# Changing a minibinder against the bacterial Rho-binding antiterminator

The target is the bacterial Rho-binding antiterminator.

Target sequence: MSRISQDDVGRCDFLDVLEEAVTRGRPVAVQLRAGETFIDQLLDVLTENGDEFAVFRQHDRVSIGEISAVSRPEPSRAP

Starting binder: SVEEAIREIRRLLVRKGASPIMVDLVLYVIYEEYGGDAYYPLLREAREFEGMNADEIREYVRRWRRRKRAQ

Folding the sequences together gives this model.
């Protein structure tokens, strides 16, 4: 699966990508606008005080606006 | 038929502004909720979706997910 950029697809479509990942239980590779990257399970997308946040299993939650892009982690054949 | 009902729901959701991803996700949710014979549930949900916009359709998926988690 190709990298999906929030700036390219827009906020609403980007949210739908995240909703699918949460609902289907797929891990995501996340690229933050600040430059950090990580792979994690996306547990929820929630709204608090007019902001939306991605909630992860092993990383602190982040505002959707802080996310530059997501992609599907590539399968690894290495043990 | 189930295929015809799915096609009509897809057209309706697209007309309401749901993205292709969200359309597929809504159909997935309905299948997970009602099992293999989703024809009548799809017809019932079509009536509900007629009154929704794209944001409300996304919220439908979120509510379903949160209900599943609470069980």
């Amino acid at each position: 699966m190709s990298r999906i950029s929030q700036d390219d697809v827009g906020r609403c479509d980007f949210l739908d990508v995240l909703e699918e990942a949460v609902t289907r239980g797929r891990p995501v590779a996340v690229q933050l606008r600040a430059g950090e990257t990580f792979i994690d399970q996306l547990l929820d997308v929630l709204t608090e005080n007019g902001d939306e946040f991605a909630v992860f299993r092993q990383h602190d939650r982040v505002s959707i606006g802080e996310i530059s892009a997501v992609s599907r982690p590539e399968p690894s054949r290495a043990p | 038929s189930v295929e015809e009902a799915i096609r009509e729901i897809r057209r309706l959701l697209v007309r309401k502004g749901a993205s292709p991803i969200m359309v597929d996700l809504v159909l997935y949710v309905i299948y997970e909720e009602y099992g293999g014979d989703a024809y009548y549930p799809l017809l019932r949900e079509a009536r509900e979706f007629e009154g929704m916009n794209a944001d409300e359709i996304r919220e439908y998926v979120r509510r379903w997910r949160r209900r599943k988690r609470a069980q």

All structures and effects on binding described here are computational predictions, not measurements.

## Variant 1

The binder changes from L to Y at position 25 and R to H at position 58. Next to its parent, the starting design, this variant is predicted to bind far worse. In the parent, L25 of helix 2 rests against target E19, E20 and T23. Binder R58, in helix 4, forms a salt bridge with target D16, hydrogen-bonds to the C12 backbone and lies along L15 and E19. The variant has no reliable placement on the target; tyrosine may be too bulky, or histidine too short and weakly charged.

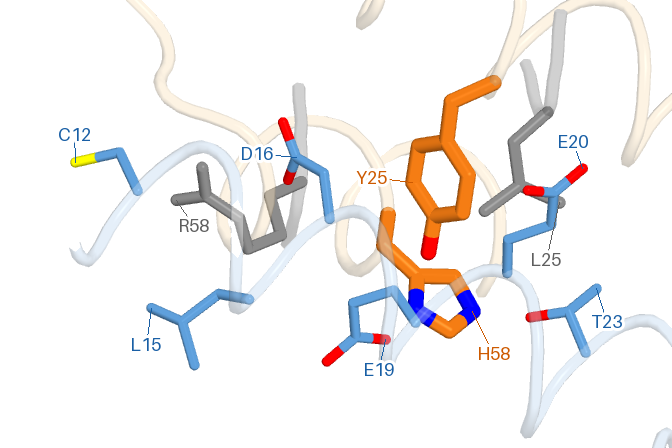
L to Y at position 25 and R to H at position 58 are overlaid on the parent's pose, with old side chains gray, new ones orange, and target residues including D16, E19 and T23 blue. Each close-up shows one of several predicted models, with close polar atoms joined by dashes; the description keeps to bonds found in a majority of the models.

## Variant 2

Carrying I to K at position 21 and R to Y at position 66, the modelled complex appears far less stable than the parent's. Binder I21 normally covers target D16, V17 and E20, while binder R66 pairs with target D44 and hydrogen-bonds to the V45 backbone. No convincing arrangement emerges, perhaps because one change charges a nonpolar contact and the other removes a salt bridge.

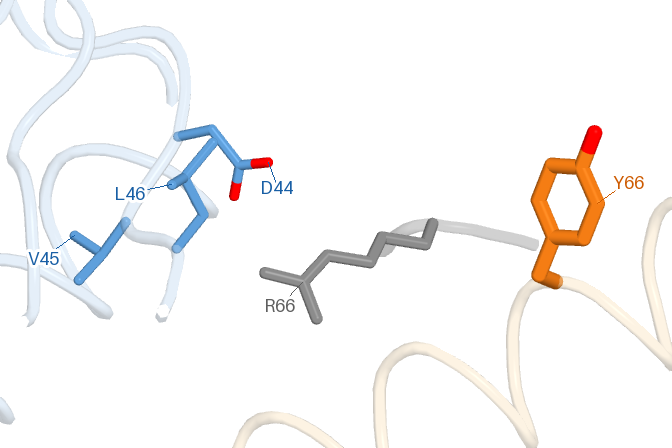
R to Y at position 66 is drawn on the parent's pose beside target D44, V45 and L46.

## Variant 3

The short version for Y to W at position 60: better predicted binding. Neither ring, in helix 4, touches the target consistently, and binder R65 loses its hydrogen bond to target T23, so the contacts do not explain the gain. This variant becomes the parent.

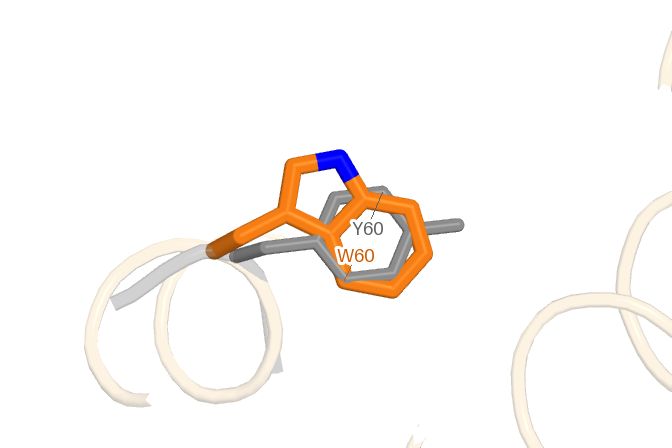
Y to W at position 60 is shown, with no target residue near enough to draw.

## Variant 4

With L to K at position 25 and R to G at position 69, the variant is predicted to bind far worse than the parent. Its placement is uncertain. Lysine puts a charge where leucine lay against the target helix, and glycine can loosen helix 4, where the parent's R69 hydrogen-bonds to the backbone of target L43. Either could be responsible.

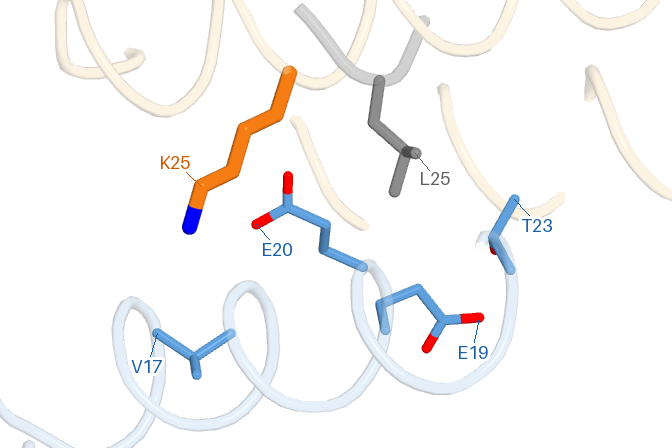
L to K at position 25 is overlaid on the parent's pose near target E19, E20 and T23.

## Variant 5

Carrying I to V at position 21 and A to P at position 54, the modelled complex appears more stable than the parent's. The smaller valine keeps the contacts with target D16, V17 and E20, and binder Y28 now reaches target R24 as well as T23. Binder position 54 makes no lasting target contact with either residue. Valine may fit more snugly, or proline may stiffen the binder, but their effects cannot be separated. Both are carried forward.

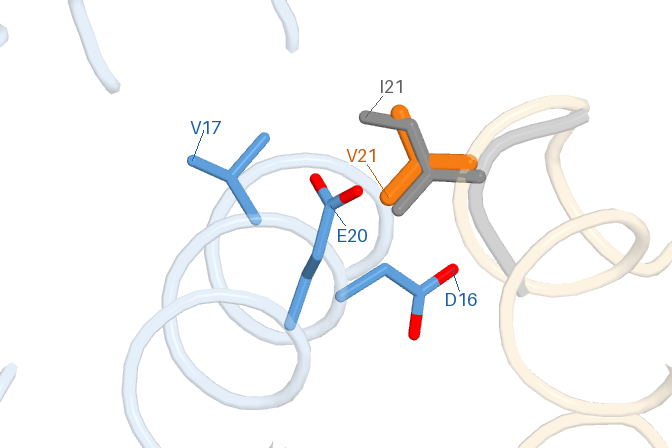
I to V at position 21 is shown with target D16, V17 and E20.

## Variant 6

For E to R at position 8 and R to K at position 62, the prediction is much worse binding. Binder E8 has no regular target partner, whereas R62 forms salt bridges with target E19 and E52 and leans on E19 and V45. The variant cannot be placed reliably. Lysine keeps the charge but may lack the reach to span those glutamates.

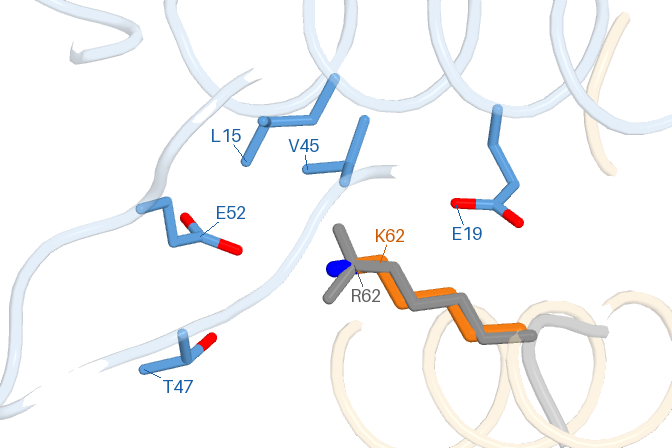
R to K at position 62 is drawn on the parent's pose near target E19, V45 and E52.

## Variant 7

Next to the parent, the variant with M to F at position 22 and R to M at position 58 is expected to bind far worse. A rigid ring replaces the flexible methionine lying against target D16 and E19, and binder position 58 loses the charge that pairs with target D16. Either might explain why no clear complex emerges.

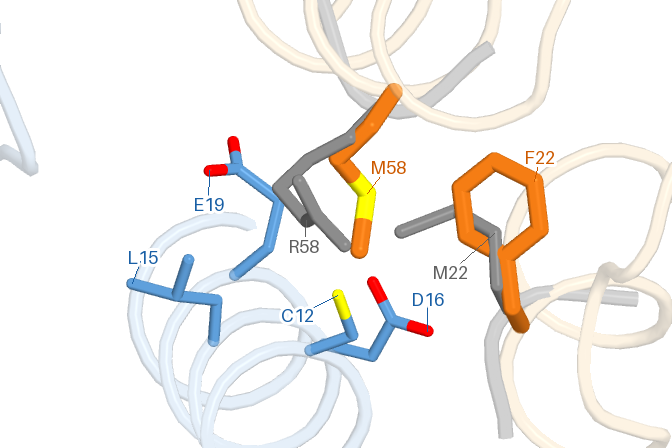
M to F at position 22 and R to M at position 58 are overlaid on the parent's pose by target C12, L15, D16 and E19.

## Variant 8

Carrying only R to K at position 62, the modelled complex appears far less stable than the parent's. Again the placement is unreliable, so this change alone is enough to reproduce the loss in variant 6. Arginine's broad, branched tip probably links target E19 and E52 in a way lysine cannot in this parent.

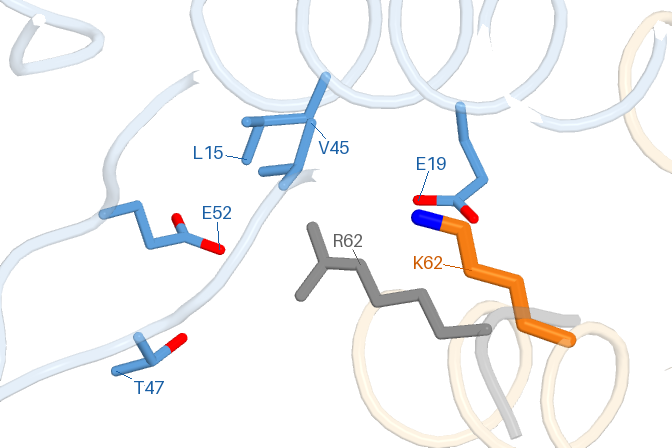
R to K at position 62 appears on the parent's pose with target L15, E19, V45, T47 and E52.

## Variant 9

The short version for V to D at position 21 and Y to W at position 28: far worse predicted binding. No dependable pose is found. Aspartate would sit between target D16 and E20, where repulsion is plausible, and tryptophan may not fit tyrosine's place against target T23 and R24.

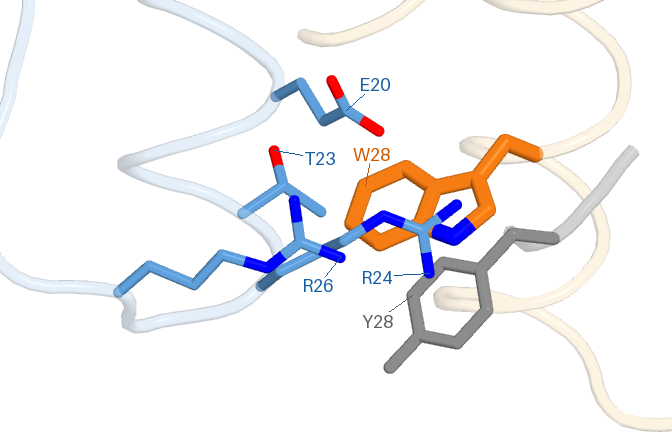
Y to W at position 28 is overlaid on the parent's pose near target T23 and R24.

## Variant 10

This variant combines V to I at position 21, R to D at position 65 and R to Y at position 66, and is predicted to bind far worse than the parent. Binder R65 normally bridges target E19 and D44 and rests on V22 and T23. Isoleucine was tolerated in the starting design, so the lack of a settled pose more likely reflects the loss of the arginines facing target D44.

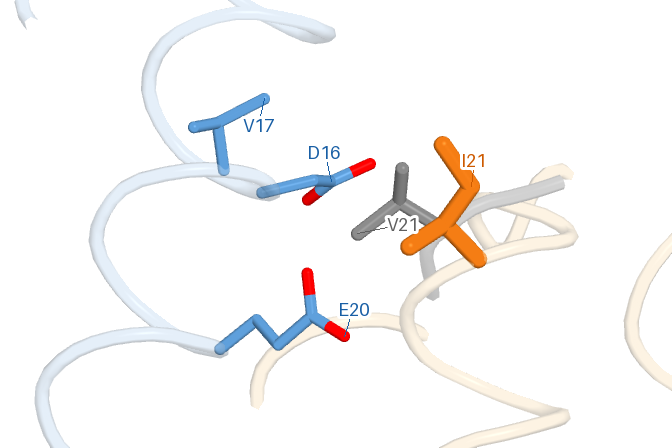
V to I at position 21 is drawn on the parent's pose with target D16, V17 and E20.

## Variant 11

Carrying R to E at position 11, E to V at position 45 and R to K at position 62, the modelled complex appears more stable than the parent's. Binder K62 keeps the packing and salt bridge with target E19, gives up E52, and hydrogen-bonds to the backbone of target V45. Binder R69 shifts its hydrogen bond from the backbone of target L43 to that of V22.

The same lysine was very costly in variant 8, so its effect depends on the surrounding sequence. Binder positions 11 and 45 make no persistent target contact before or after, leaving the rescue unexplained. All three changes enter the parent.

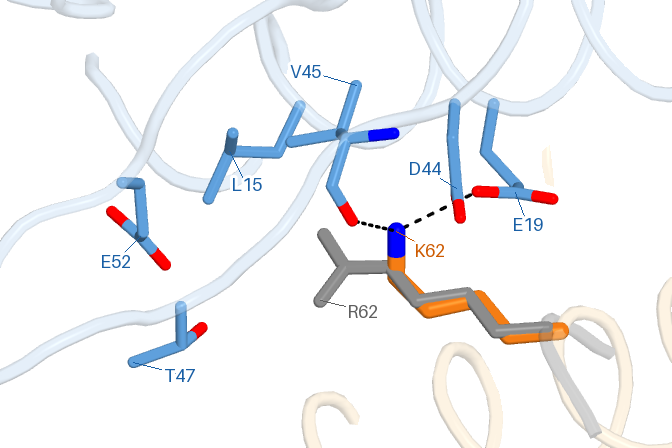
R to K at position 62 is shown with target residues including E19, V45 and E52.

## Variant 12

For R to F at position 58, the prediction is much worse binding. The binder has no well-defined position on the target. Phenylalanine could in principle cover target L15, but its ring offers neither a charge for D16 nor a hydrogen bond for the C12 backbone, suggesting that nonpolar bulk is insufficient here.

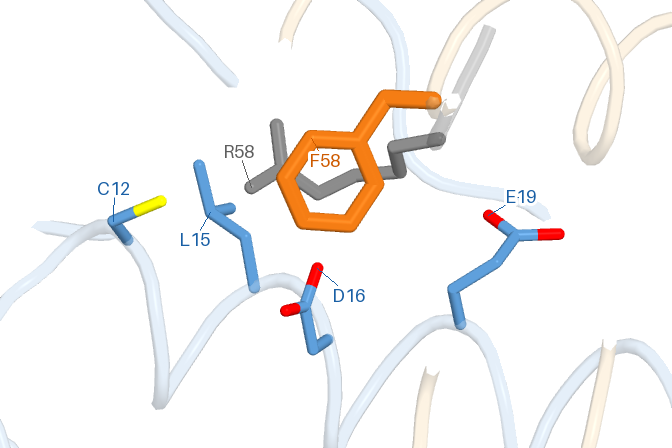
R to F at position 58 is overlaid on the parent's pose beside target C12, L15, D16 and E19.

## Variant 13

With L to Q at position 25, R to E at position 66 and R to Y at position 69, the variant is expected to bind far worse than the parent. Glutamine makes a nonpolar contact polar, glutamate would face the like charge of target D44, and tyrosine may miss the backbone of target V22. No trustworthy pose emerges, and any of these could contribute.

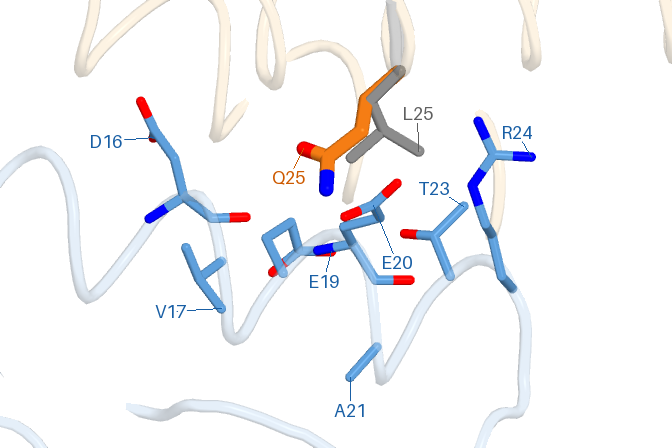
L to Q at position 25 is drawn on the parent's pose near target E19, E20 and T23.

## Variant 14

Carrying S to A at position 19, M to F at position 22 and R to Q at position 58, the modelled complex appears far less stable than the parent's. All three parent residues meet target D16: the loop serine by a hydrogen bond, methionine by packing and arginine by a salt bridge. Disturbing them together may be why the binder finds no definite placement.

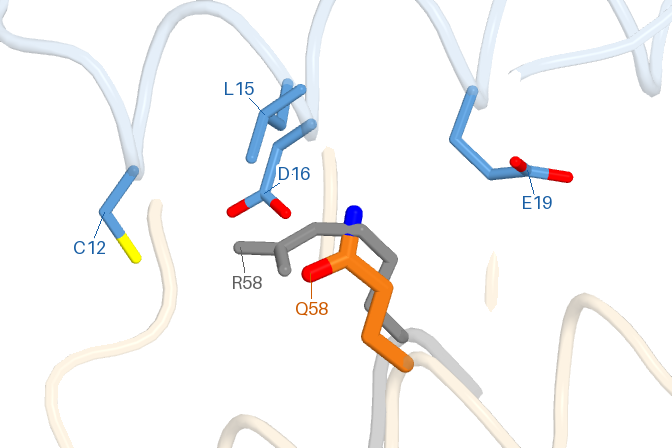
R to Q at position 58 appears on the parent's pose with target C12, L15, D16 and E19.

## Variant 15

The short version for R to P at position 58: far worse predicted binding. The bound arrangement is again uncertain. Proline may distort helix 4, but it also shares a simpler shortcoming with histidine, methionine, phenylalanine and glutamine: none offers target D16 a long, positively charged side chain.

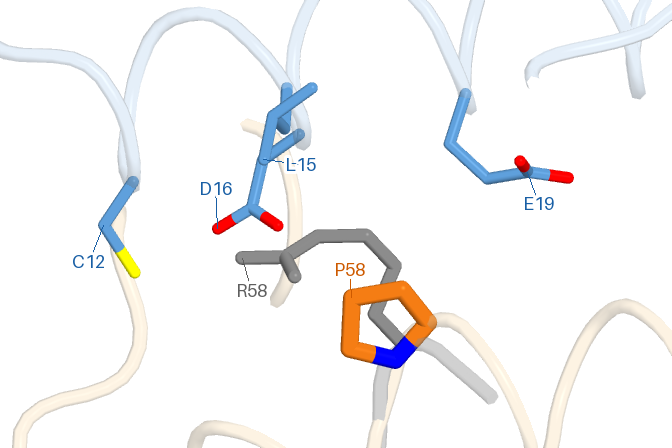
R to P at position 58 is overlaid on the parent's pose near target C12, L15, D16 and E19.

## Variant 16

The changes are E to R at position 11, V to P at position 21 and K to R at position 62. Next to the parent, this variant is predicted to bind far worse. Proline only grazes target D16, V17 and E20, and binder V61 loses contact with target E19. Binder R62 pairs with target E19 without regaining E52. New contacts, including a hydrogen bond from binder R65 to target T23, do not compensate. Proline is the natural suspect, since the other changes restore earlier residues, but it is not tested alone.

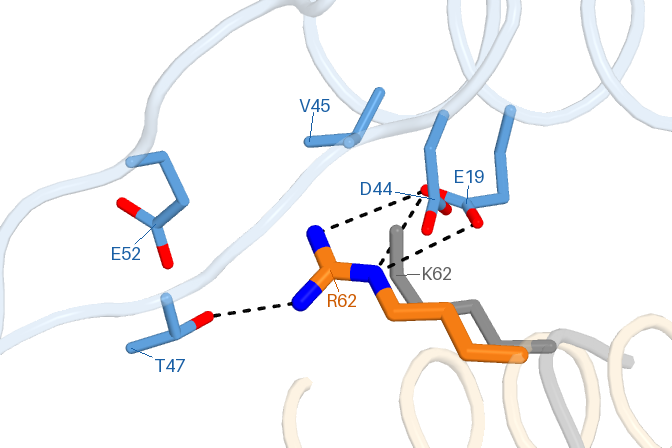
K to R at position 62 is shown with target E19, D44, V45, T47 and E52.

## Variant 17

Carrying L to F at position 25 and R to N at position 65, the modelled complex appears far less stable than the parent's. Its geometry is unresolved. Phenylalanine may crowd the target helix, while short, neutral asparagine cannot replace the salt bridges to target E19 and D44.

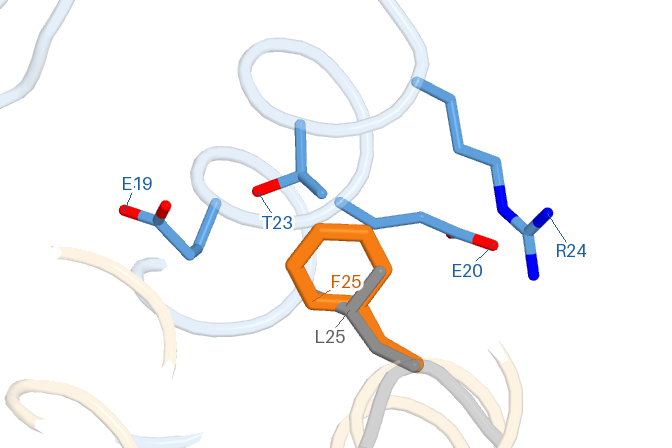
L to F at position 25 is drawn on the parent's pose beside target E19, E20, T23 and R24.

## Variant 18

For L to R at position 25 alone, the prediction is much worse binding. A positive charge near target E19 and E20 might seem attractive, yet no credible pose results. Glutamates also have nonpolar stems, and leucine probably fits against these and target T23 better than a long, charged side chain does.

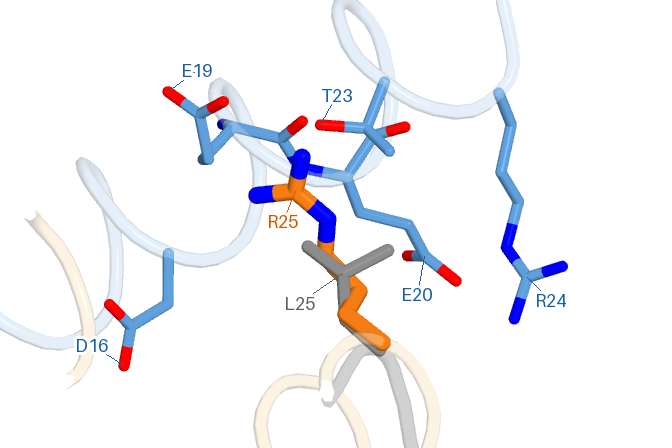
L to R at position 25 is overlaid on the parent's pose near target E19, E20 and T23.

## Variant 19

With V to K at position 21, D to E at position 24 and R to I at position 69, the variant is predicted to bind far worse than the parent. Binder K21 gains a salt bridge to target E20 but leaves D16 and V17. Binder position 24 loses its faint contact with target R24, and position 69 its hydrogen bond to target V22. Target E19 also loses packing from binder R58 and V61 and its salt bridge with K62. The new charge pair apparently cannot offset this wider loosening.

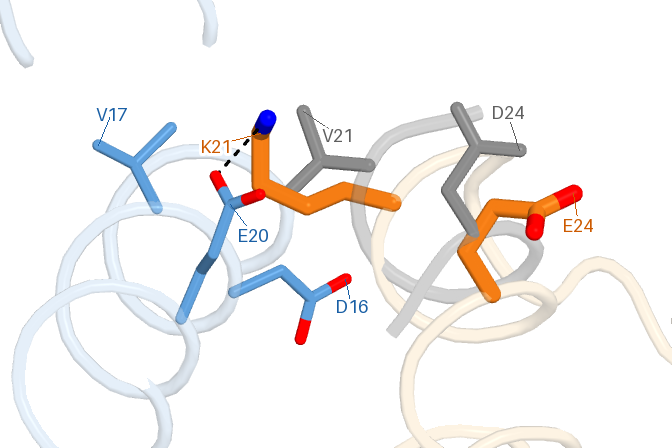
V to K at position 21 and D to E at position 24 are shown with target D16, V17 and E20.

## What this target wants from a binder

The best design is variant 11, with a confidently modelled interface and far better predicted binding than the start. It carries R to E at position 11, I to V at position 21, E to V at position 45, A to P at position 54, Y to W at position 60 and R to K at position 62.

Final binder: SVEEAIREIRELLVRKGASPVMVDLVLYVIYEEYGGDAYYPLLRVAREFEGMNPDEIREWVKRWRRRKRAQ

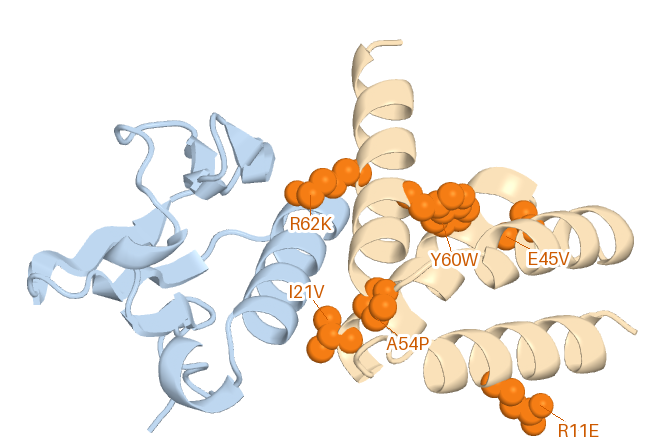
The final complex shows the target in pale blue and the binder in pale orange, with side chains that differ from the start as orange spheres.

On binder helix 2, the predictions favor modest nonpolar side chains, V21, M22 and L25, lying against the target helix from D16 to T23. Binder S19 flanks them with a hydrogen bond to target D16, and binder Y28 with a ring against target T23 and R24.

On helix 4, they favor long, positive side chains: R58 for target D16, R65 for target E19 and D44, R66 for target D44, and R69 for the target backbone. Binder position 62 supplies another charge for target E19, with lysine favored only alongside the changes at binder positions 11 and 45. Such positions outside the interface can matter, as position 60 shows.

The predictions argue against replacing binder R58, putting charge or extra bulk at position 25, placing charge or proline at position 21, and making positions 65 and 66 neutral or acidic. The evidence is firmest at positions 25, 58 and 62, where changes are tested alone. Although this target surface is acidic, the favored binder meets it with positive charge from one helix and nonpolar packing from the other.